The target was a DUF982 domain-containing protein from the Rhizobium/Agrobacterium group, and the sequence used may represent just one domain of it. Its binding site was a mostly helical surface with an adjoining loop, and the binder was an antibody Fv.

Target sequence: MHPNEICNPTEIQWQPVIVKLRGGGERTICGPLQGFEILSLHMVSPNSNICANAARCCRLALERKIPPEQARQAFIAATMDQELRAN

Starting Fv: VH: QVQLVQSGAEVKKPGSSVKVSCKASGYDFTFSLISWVRQAPGQGLEYLGIILPPLGYINYNEKFKGRVTITADKSTSTAYMELSSLRSEDTAVYYCARMDFDDDGHDHPFGVWGQGTMVTVSS VL: DVVMTQSPLSLPVTLGQPASISCRSSQSLLDSDGNNWLYWFQQRPGQSPRRLIYKASNRDSGVPDRFSGSGSGTDFTLKISRVEAEDVGVYYCMQSLGRPYTFGQGTKLEIK

In silico complex, binder last:
Amino acid sequence: MHPNEICNPTEIQWQPVIVKLRGGGERTICGPLQGFEILSLHMVSPNSNICANAARCCRLALERKIPPEQARQAFIAATMDQELRAN
Amino acid sequence: QVQLVQSGAEVKKPGSSVKVSCKASGYDFTFSLISWVRQAPGQGLEYLGIILPPLGYINYNEKFKGRVTITADKSTSTAYMELSSLRSEDTAVYYCARMDFDDDGHDHPFGVWGQGTMVTVSS
Amino acid sequence: DVVMTQSPLSLPVTLGQPASISCRSSQSLLDSDGNNWLYWFQQRPGQSPRRLIYKASNRDSGVPDRFSGSGSGTDFTLKISRVEAEDVGVYYCMQSLGRPYTFGQGTKLEIK
């Protein structure tokens, strides 16, 4: 199953965000768990403060401590101007 | 208390495969990035790869492409590392380790280590 | 891959005296946010490694204050202000600026 095309209705969701990978692929990111994956494994500069903040927000949203939309905004901010690595 | 407990030592012949398990206990396996490292006798440490168990997504060290398979079973809180086409230079202690976060949200590798699994490859 | 080079590789020290271990990286580990992605690990005989220092100078929880890390960019130092018998082991530096994570060759600390 292609994870970027199916949103799991049992997981915490946000309005989907499309991210682009080096090599031309795209992934649809449906919520903070998938967002956490991108921030941890697919960023060229995962250590940056903006990525760390976004990963923290995704974790907090999964713990139901902040709204998913707050984590979504942090995720967009972290991924907007950065290149993503393909696996 | 968070712990990583690995499977026991193994002796293998060249050309075979080995699968090492790493069982996490204590708290939440979610967000538990598990990495694998090896150490040949009398030598340094070498990174193999990392997994995010809830999603099953993996990043491998390119040096081991095609020979290393890392997996996880969320229901048992266990990660696995399998190394195929074994050679004598694969003789090493294999460790799993967990990343942790600081207060700023940064991930730091190798915060909690398993006890290690000796894999000996000999004729 | 980032190459990490430690010196000395063998470090005999008298109990109660200071010890110093150097680590040099082939690339700067300092990022644009001002963080150095350098770590120190201790491996006592027969044990798994233990992280001592993260981000070049921050001690992990439970690490005695006689251990300190310093440096920036490509040159880093781990210091032990007063060596104790329990400090015997091999010390490794490691970088996480980029994957694969890479370690130094190790420095074996012994009591002479």
């Amino acid at each position: 199953m292609h994870p970027n095309e199916i949103c799991n209705p049992t997981e915490i969701q946000w309005q989907p965000v499309i991210v682009k990978l080096r090599g031309g692929g795209e992934r649809t990111i449906c919520g903070p768990l998938q967002g956490f994956e991108i921030l941890s494994l697919h960023m060229v500069s995962p250590n940056s403060n903006i990525c760390a903040n976004a990963a923290r927000c995704c974790r907090l949203a999964l713990e139901r401590k902040i709204p998913p939309e707050q984590a979504r905004q942090a995720f967009i901010a972290a991924t907007m101007d950065q290149e993503l690595r393909a696996n | 208390q968070v712990q990583l407990v690995q499977s026991g030592a193994e002796v293998k012949k060249p050309g075979s495969s080995v699968k090492v398990s790493c069982k996490a206990s204590g708290y939440d396996f979610t967000f538990s990035l598990i990495s694998w490292v090896r150490q040949a006798p009398g030598q340094g440490l070498e990174y193999l790869g990392i997994i995010l168990p809830p999603l099953g997504y993996i990043n491998y060290n390119e040096k081991f492409k095609g020979r290393v398979t890392i997996t996880a079973d969320k229901s048992t809180s266990t990660a696995y590392m399998e190394l195929s086409s074994l050679r004598s230079e694969d003789t090493a202690v294999y460790y799993c380790a967990r990343m942790d976060f600081d207060d700023d949200g940064h991930d730091h590798p190798f915060g909690v280590w398993g006890q290690g699994t000796m894999v000996t490859v000999s004729s | 891959d980032v190459v990490m080079t430690q010196s000395p590789l063998s470090l005999p020290v008298t109990l109660g005296q200071p010890a110093s271990i150097s680590c040099r990286s082939s690339q700067s580990l300092l990022d644009s946010d001002g963080n150095n992605w350098l770590y120190w690990f201790q491996q006592r005989p027969g044990q798994s490694p233990r992280r001592l220092i993260y981000k070049a100078s921050n001690r992990d929880s439970g690490v005695p204050d006689r251990f300190s890390g310093s440096g920036s960019g490509t040159d880093f130092t781990l210091k032990i202000s007063r060596v104790e018998a329990e400090d015997v082991g091999v010390y490794y530096c490691m970088q996480s600026l980029g994957r694969p994570y890479t370690f130094g060759q190790g420095t074996k600390l012994e009591i002479k």

All structures and binding effects described here were computed, and none was measured. Heavy- and light-chain residues carry the prefixes H: and L:, while residues without a prefix belong to the target. Numbering is sequential along each chain and follows no antibody scheme.

In the starting model, CDR-H2 lay against the target helix bearing Leu33, Gln34, Phe36, Glu37 and Leu41. CDR-H1 and CDR-H3 each reached both Phe36 and Arg59. CDR-H3 also joined the light chain in hydrogen bonding to the polar stretch around Asn47 and Asn49.

## Mutant 1

H:Gly105Gln + L:Asp31Asn + L:Trp37Arg was predicted to weaken binding greatly, so the starting design remained the parent. In the parent, L:Trp37 of CDR-L1 rested against target Asn47, which L:Asp31 only grazed, and H:Gly105 of CDR-H3 lay at the edge of Ala52 and Arg56. The mutant could not be placed reliably on the target. Exchanging a broad aromatic face for a flexible, charged side chain may have removed support for Asn47, but the three effects could not be separated.

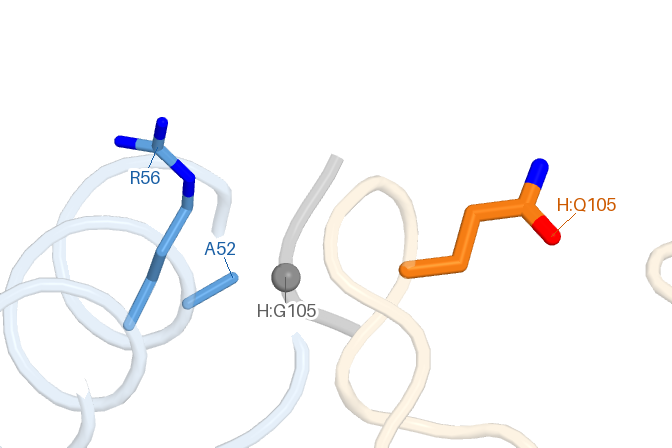
H:Gly105Gln laid onto the parent's pose near target Ala52 and Arg56, with the old side chain in gray, the new one in orange and target residues in blue. Here and below, any dashes link polar atoms that lie close in one sampled model; some don't hold up in repeat predictions, and the text doesn't count them.

## Mutant 2

H:Leu33Pro + H:Phe101Gly + L:Ser96Tyr came out far behind in the prediction. H:Leu33 of CDR-H1 and H:Phe101 of CDR-H3 had both covered target Phe36, with H:Phe101 also meeting Arg59. In CDR-L3, the backbone of L:Ser96 had hydrogen bonded to Asn47. No dependable complex emerged for the mutant. Lost cover over Phe36 was one plausible cause, and proline and glycine could also have altered the shapes of their loops.

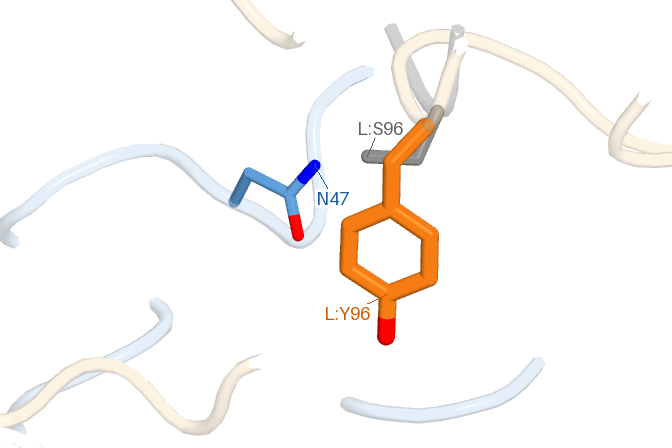
L:Ser96Tyr beside target Asn47.

## Mutant 3

With H:His106Asp alone, predicted binding was reduced. This CDR-H3 histidine had hydrogen bonded to Asn49 and the backbone of Asn47 while lying against Ala52. The mutant's pose was too uncertain to assign new contacts. Aspartate has no ring and normally cannot donate a side-chain hydrogen bond, so it probably could not reproduce the histidine's mix of polar contact and packing.

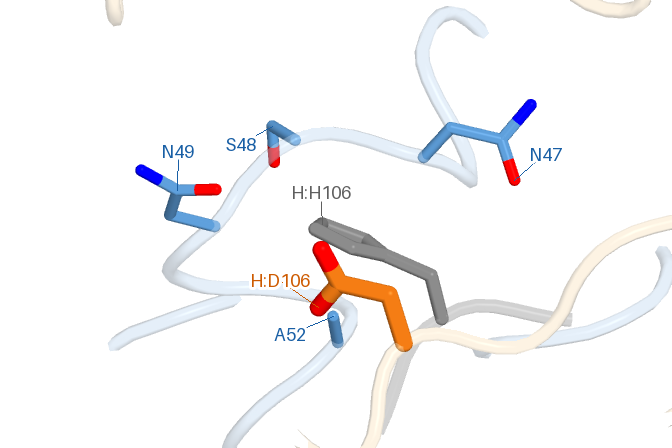
H:His106Asp with target Asn47, Ser48, Asn49 and Ala52.

## Mutant 4

H:His106Thr + L:Asp33Ser + L:Trp37Tyr was predicted to be deleterious. All three original residues had gripped the same polar stretch: H:His106 at Asn47 and Asn49, L:Asp33 through a hydrogen bond to the Asn49 backbone, and L:Trp37 against Asn47. Each replacement was smaller and may have fallen short of its partner, although the model gave no trustworthy pose in which to check this.

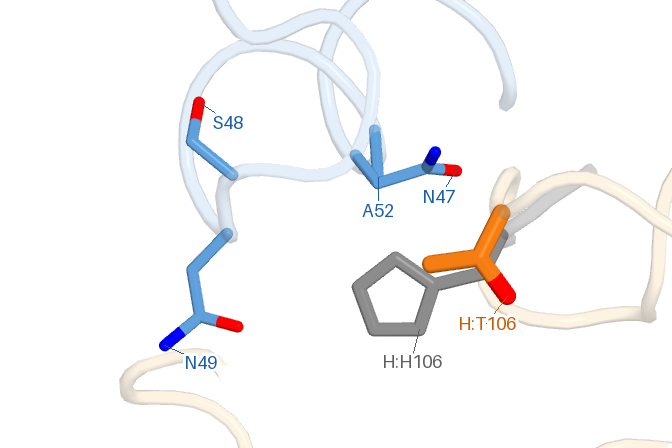
H:His106Thr next to target Asn47, Ser48, Asn49 and Ala52.

## Mutant 5

H:Phe31Ile + H:Ile58Thr was predicted to strengthen binding and became the parent. In CDR-H1, H:Phe31 had contacted Arg59, Leu62 and Glu63, and isoleucine kept the last two. In CDR-H2, H:Ile58 had made no consistent contact, whereas threonine just brushed Leu41. These small differences did not explain the gain, and neither mutation could be credited separately. They did suggest that an aliphatic side chain was sufficient against Leu62.

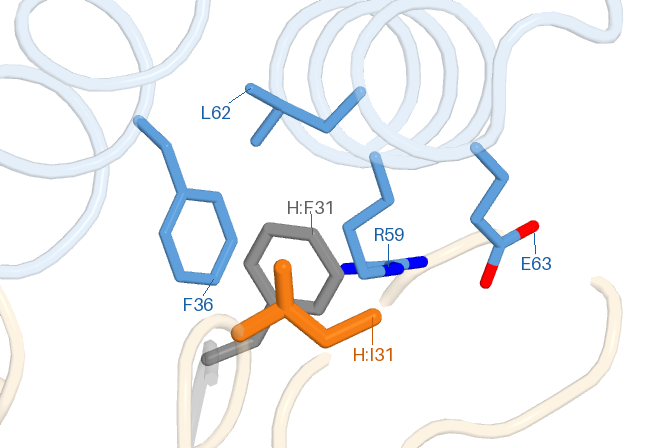
H:Phe31Ile among target Phe36, Arg59, Leu62 and Glu63.

## Mutant 6

For H:Thr30Phe + H:Gly105Glu + L:Leu97Thr, predicted binding was reduced, and the parent was kept. H:Thr30 had skimmed target Leu33, while the new phenylalanine settled against Leu62. H:Gly105 had lightly touched Ala52, Arg56 and Arg59, but glutamate only grazed Asn49 and Ala52, pairing with neither arginine. Position L:97 stayed at the fringe of Asn47.

The pose shifted, and H:Leu33 picked up contact with Phe36. The added packing thus brought no net benefit, perhaps because the displaced Fv fitted the site less well overall.

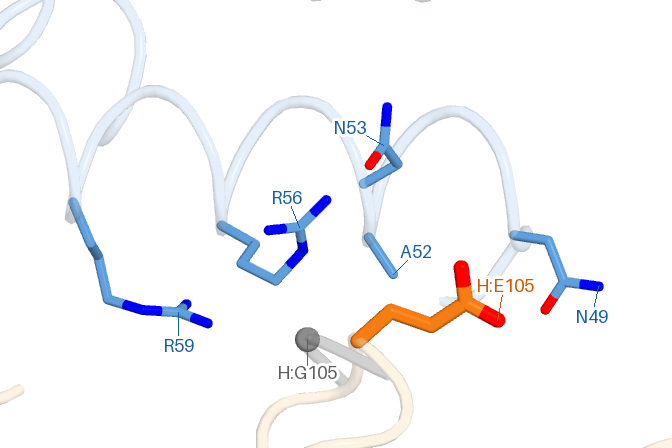
H:Gly105Glu with target Asn49, Ala52, Asn53, Arg56 and Arg59.

## Mutant 7

H:Leu55Gln + H:His106Trp was predicted to be strongly deleterious. H:Leu55 of CDR-H2 had lain across target Leu33, Gln34 and Glu37, and H:His106 had supplied hydrogen bonds to Asn47 and Asn49. The mutant had no well-defined binding mode. Glutamine may have been too polar for the leucine's place on the helix, and tryptophan too bulky for the histidine's niche.

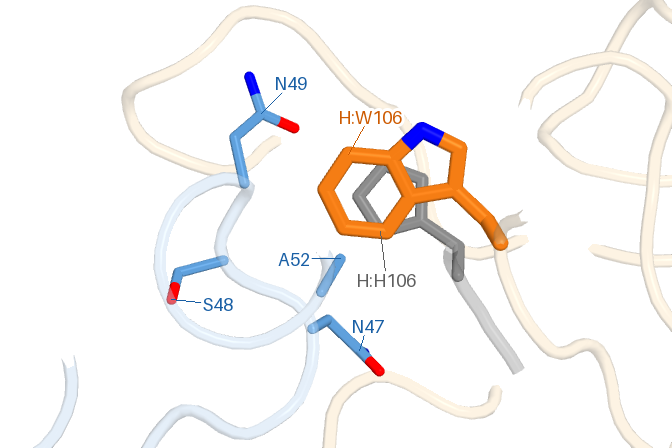
H:His106Trp laid onto the parent's pose, with target Asn47, Ser48, Asn49 and Ala52.

## Mutant 8

H:Pro54Gly + H:Phe101Leu + H:Asp107Phe came out far ahead in the prediction, and all three mutations were carried forward. In CDR-H3, H:Asp107 had formed a salt bridge with Arg59. Phenylalanine gave that up, nestled against Phe36, Ser40 and Ala55, and hydrogen bonded to Asn47 through its backbone. H:Leu101 kept its predecessor's contacts with Phe36 and Arg59 and added Ala55. In CDR-H2, glycine retained only a trace of the proline's contact with target Leu33.

Elsewhere, H:Ile31 traded Glu63 for Arg59, H:His106 gained packing against Asn47, and L:Arg99 gained a hydrogen bond to the Leu41 backbone. The hydrogen bonds from H:His106 to Asn49 and from L:Ser96 to Asn47 disappeared. Fuller nonpolar burial around Phe36 and Ala55 plausibly outweighed the lost polar interactions, though no mutation was tested alone.

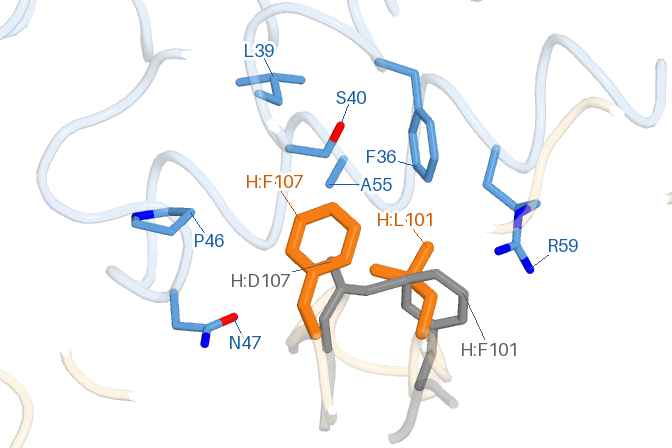
H:Asp107Phe and H:Phe101Leu with target Phe36, Leu39, Ser40, Pro46, Asn47, Ala55 and Arg59.

## Mutant 9

With H:Leu52Trp + L:Asp33Glu, predicted binding was sharply reduced, and the pair was dropped. H:Leu52 of CDR-H2 had sat against Phe36 and Glu37, while L:Asp33 of CDR-L1 had hydrogen bonded to the Asn49 backbone. No reliable pose was obtained. Both mutations enlarged residues already in contact, so tryptophan may have crowded the helix, and glutamate may have carried the same charge too far out to keep the bond.

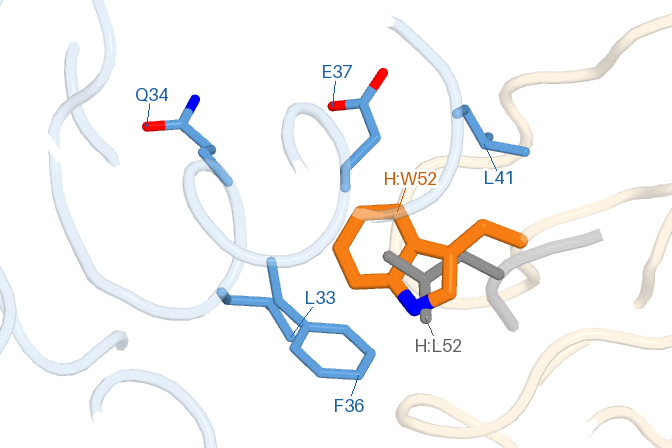
H:Leu52Trp beside target Leu33, Gln34, Phe36, Glu37 and Leu41.

## Mutant 10

H:Tyr57Ser was predicted to be beneficial and entered the parent. The CDR-H2 tyrosine had leaned on Met1 and Glu37 and hydrogen bonded to the backbone of His2. Serine released the target's N-terminus, stayed against Glu37 and formed a hydrogen bond with it. A short hydroxyl side chain suits a nearby glutamate, and a bond to this helical residue may have been worth more than contacts with a potentially mobile chain end.

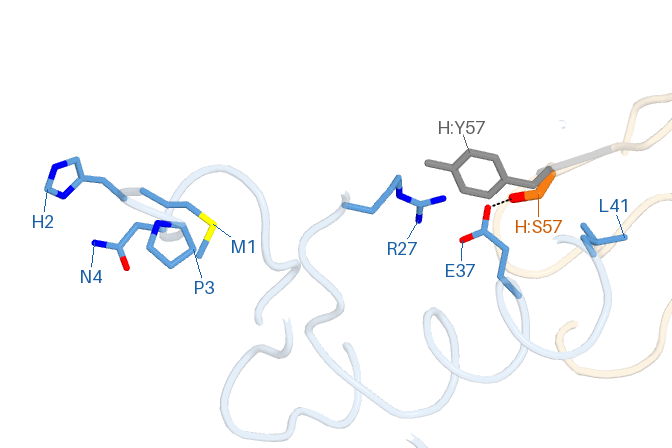
H:Tyr57Ser with target Met1 to Asn4, Arg27, Glu37 and Leu41.

## Mutant 11

H:Thr30Asn + H:Leu33His + L:Leu30Val left predicted binding essentially unchanged and was not retained. H:Leu33 had contacted Ser40 and Leu41, whereas histidine met Phe36 and Ser40 and hydrogen bonded to the serine. Position H:30 still only skimmed target Leu33, and L:30 had no lasting contact in either form. The new bond may simply have offset the cost of burying a more polar group and leaving Leu41.

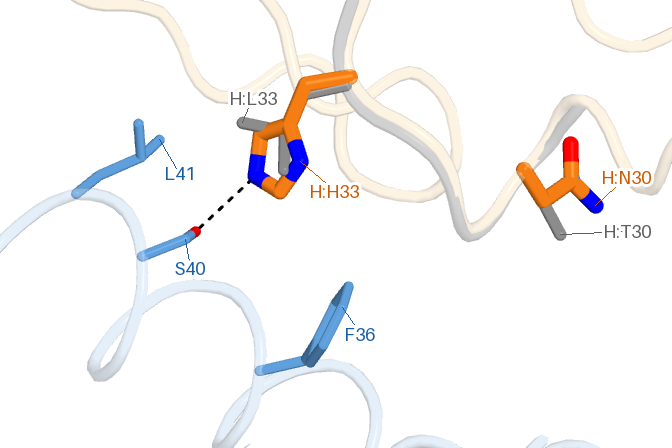
H:Leu33His and H:Thr30Asn, shown with target Phe36, Ser40 and Leu41.

## Mutant 12

H:Thr58Trp was predicted to be about neutral, so threonine stayed. Both side chains made only glancing contact with Leu41 and Asn87. This CDR-H2 position appeared to lie on the rim of the interface, where a large ring had room but found little to bury.

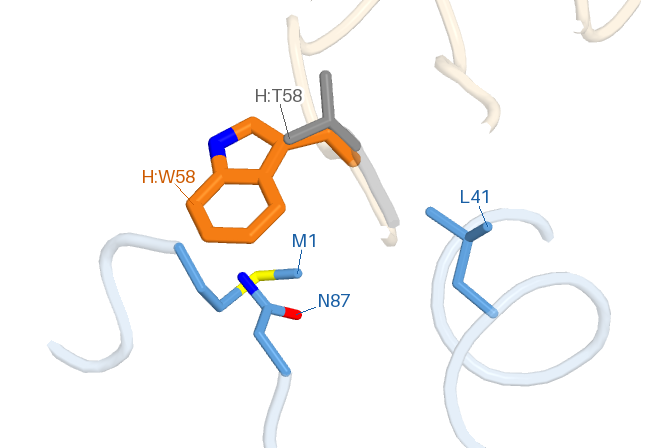
H:Thr58Trp near target Met1, Leu41 and Asn87.

## Mutant 13

H:Ile31His came out roughly level with the parent in the prediction and was not adopted. Isoleucine had rested on Arg59 and Leu62. Histidine kept Leu62, reached target Leu33 and made a backbone hydrogen bond to Arg59. The two sets of contacts seemed about equivalent, with Leu62 the packing partner they shared.

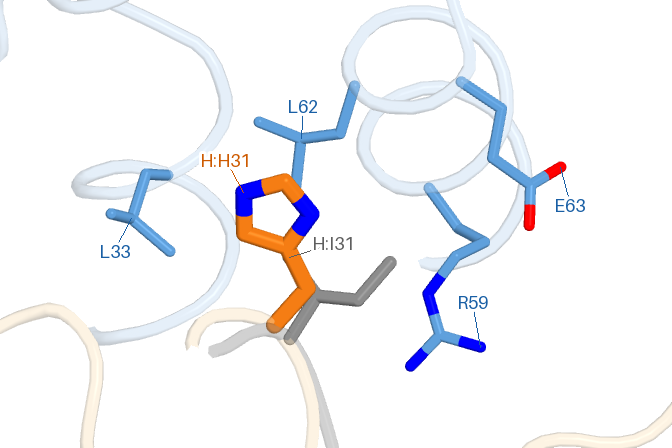
H:Ile31His among target Leu33, Arg59, Leu62 and Glu63.

## Mutant 14

H:Gly105Val + L:Asp33Thr + L:Arg99His was predicted to weaken binding severely. Valine pressed against Ala52 and Arg56, which glycine had only brushed. However, L:Thr33 lost the aspartate's hold on Asn49 and merely grazed Ser48. In CDR-L3, L:Arg99 had lain along Leu41 and hydrogen bonded to the backbones of Ser40 and Leu41, while the shorter histidine made no stable contact.

H:Asn59 gained a bond to the Leu41 backbone, and H:His106 lost contact with Ala52. The missing light-chain hydrogen bonds were a likely cause of the decline, although valine could also have disturbed the neighboring H:His106.

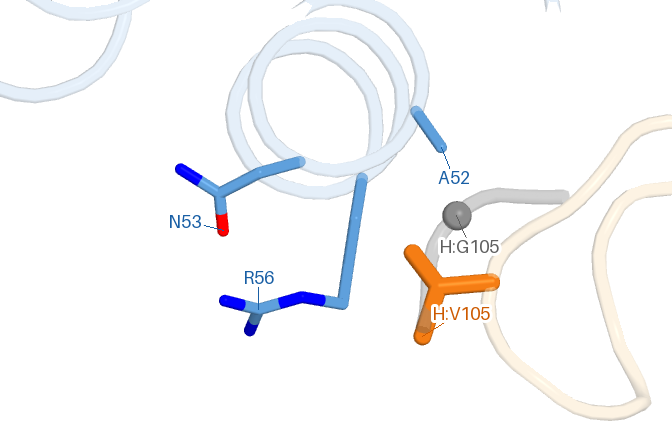
H:Gly105Val beside target Ala52, Asn53 and Arg56.

## Mutant 15

After H:Thr58Lys, predicted binding was about unchanged, and the parent stood. Lysine, like threonine, made only marginal contact with Leu41 and Asn87. Tolerance of a positive charge as well as a tryptophan supported the view that this side chain was peripheral.

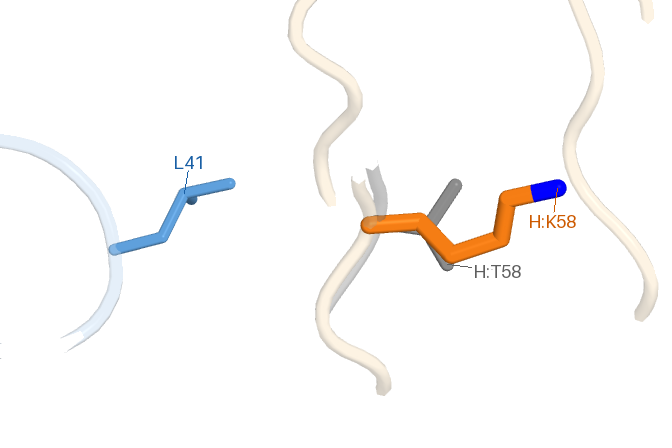
H:Thr58Lys near target Leu41.

## Mutant 16

H:Ser57Leu + H:His106Asp fell far behind the parent in the prediction. H:Ser57 had hydrogen bonded to Glu37, and H:His106 had bonded to the Asn47 backbone while resting against Asn47 and Ala52. The mutant's placement was uncertain, but neither new side chain was suited to donating such bonds. H:His106Asp had already been unfavorable alone in an earlier parent, and removing the serine hydroxyl may have added to the loss.

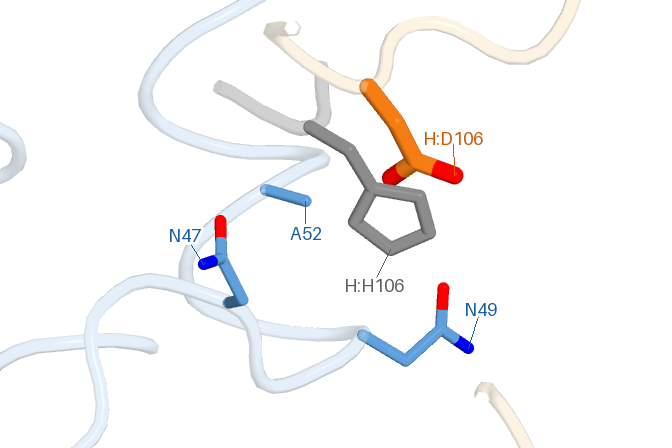
H:His106Asp with target Asn47, Asn49 and Ala52.

## Final design

The best design was mutant 10, whose predicted binding was greatly improved over the start and whose interface was modelled with confidence. It carried H:Phe31Ile + H:Pro54Gly + H:Tyr57Ser + H:Ile58Thr + H:Phe101Leu + H:Asp107Phe, with the light chain unaltered.

Final Fv: VH: QVQLVQSGAEVKKPGSSVKVSCKASGYDFTISLISWVRQAPGQGLEYLGIILPGLGSTNYNEKFKGRVTITADKSTSTAYMELSSLRSEDTAVYYCARMDLDDDGHFHPFGVWGQGTMVTVSS VL: DVVMTQSPLSLPVTLGQPASISCRSSQSLLDSDGNNWLYWFQQRPGQSPRRLIYKASNRDSGVPDRFSGSGSGTDFTLKISRVEAEDVGVYYCMQSLGRPYTFGQGTKLEIK

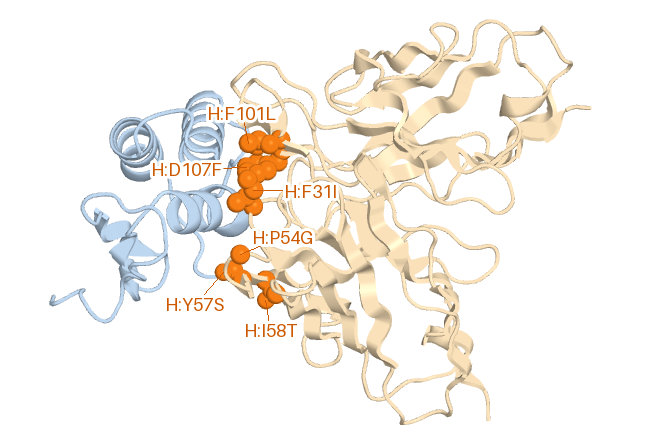
The whole final complex, with the target in pale blue, the binder in pale orange and side chains that differ from the start as orange spheres.

## What the predictions favored

The predictions favored hydrophobic cover over the target's helices. H:Leu101 and H:Phe107, introduced together with H:Gly54, shared Phe36 and Ala55, and the phenylalanine also reached Leu39 and Ser40. Medium-sized aliphatic residues surrounded them: H:Leu52 and H:Leu55 along target Leu33 to Glu37, H:Leu33 on Ser40 and Leu41, and H:Ile31 on Arg59 and Leu62.

Around this core, the favored designs had polar groups of suitable reach. These were a small hydroxyl at H:57 for Glu37, histidine at H:106 for the Asn47 backbone, aspartate at L:33 for the Asn49 backbone, and a long arginine at L:99 for the Ser40 and Leu41 backbones. L:Trp37 supplied an aromatic face for Asn47. Histidine was tolerated at H:31 and, within a combined mutant, at H:33, while H:58 accepted very different side chains without predicted gain.

The predictions argued most directly against replacing H:His106, since every mutant that did so fell behind. With less certainty, because the mutations came in groups, they also disfavored extra bulk at H:52 or H:105, a polar residue at H:55, glycine at H:101, and changes to L:Asp33, L:Trp37 or L:Arg99.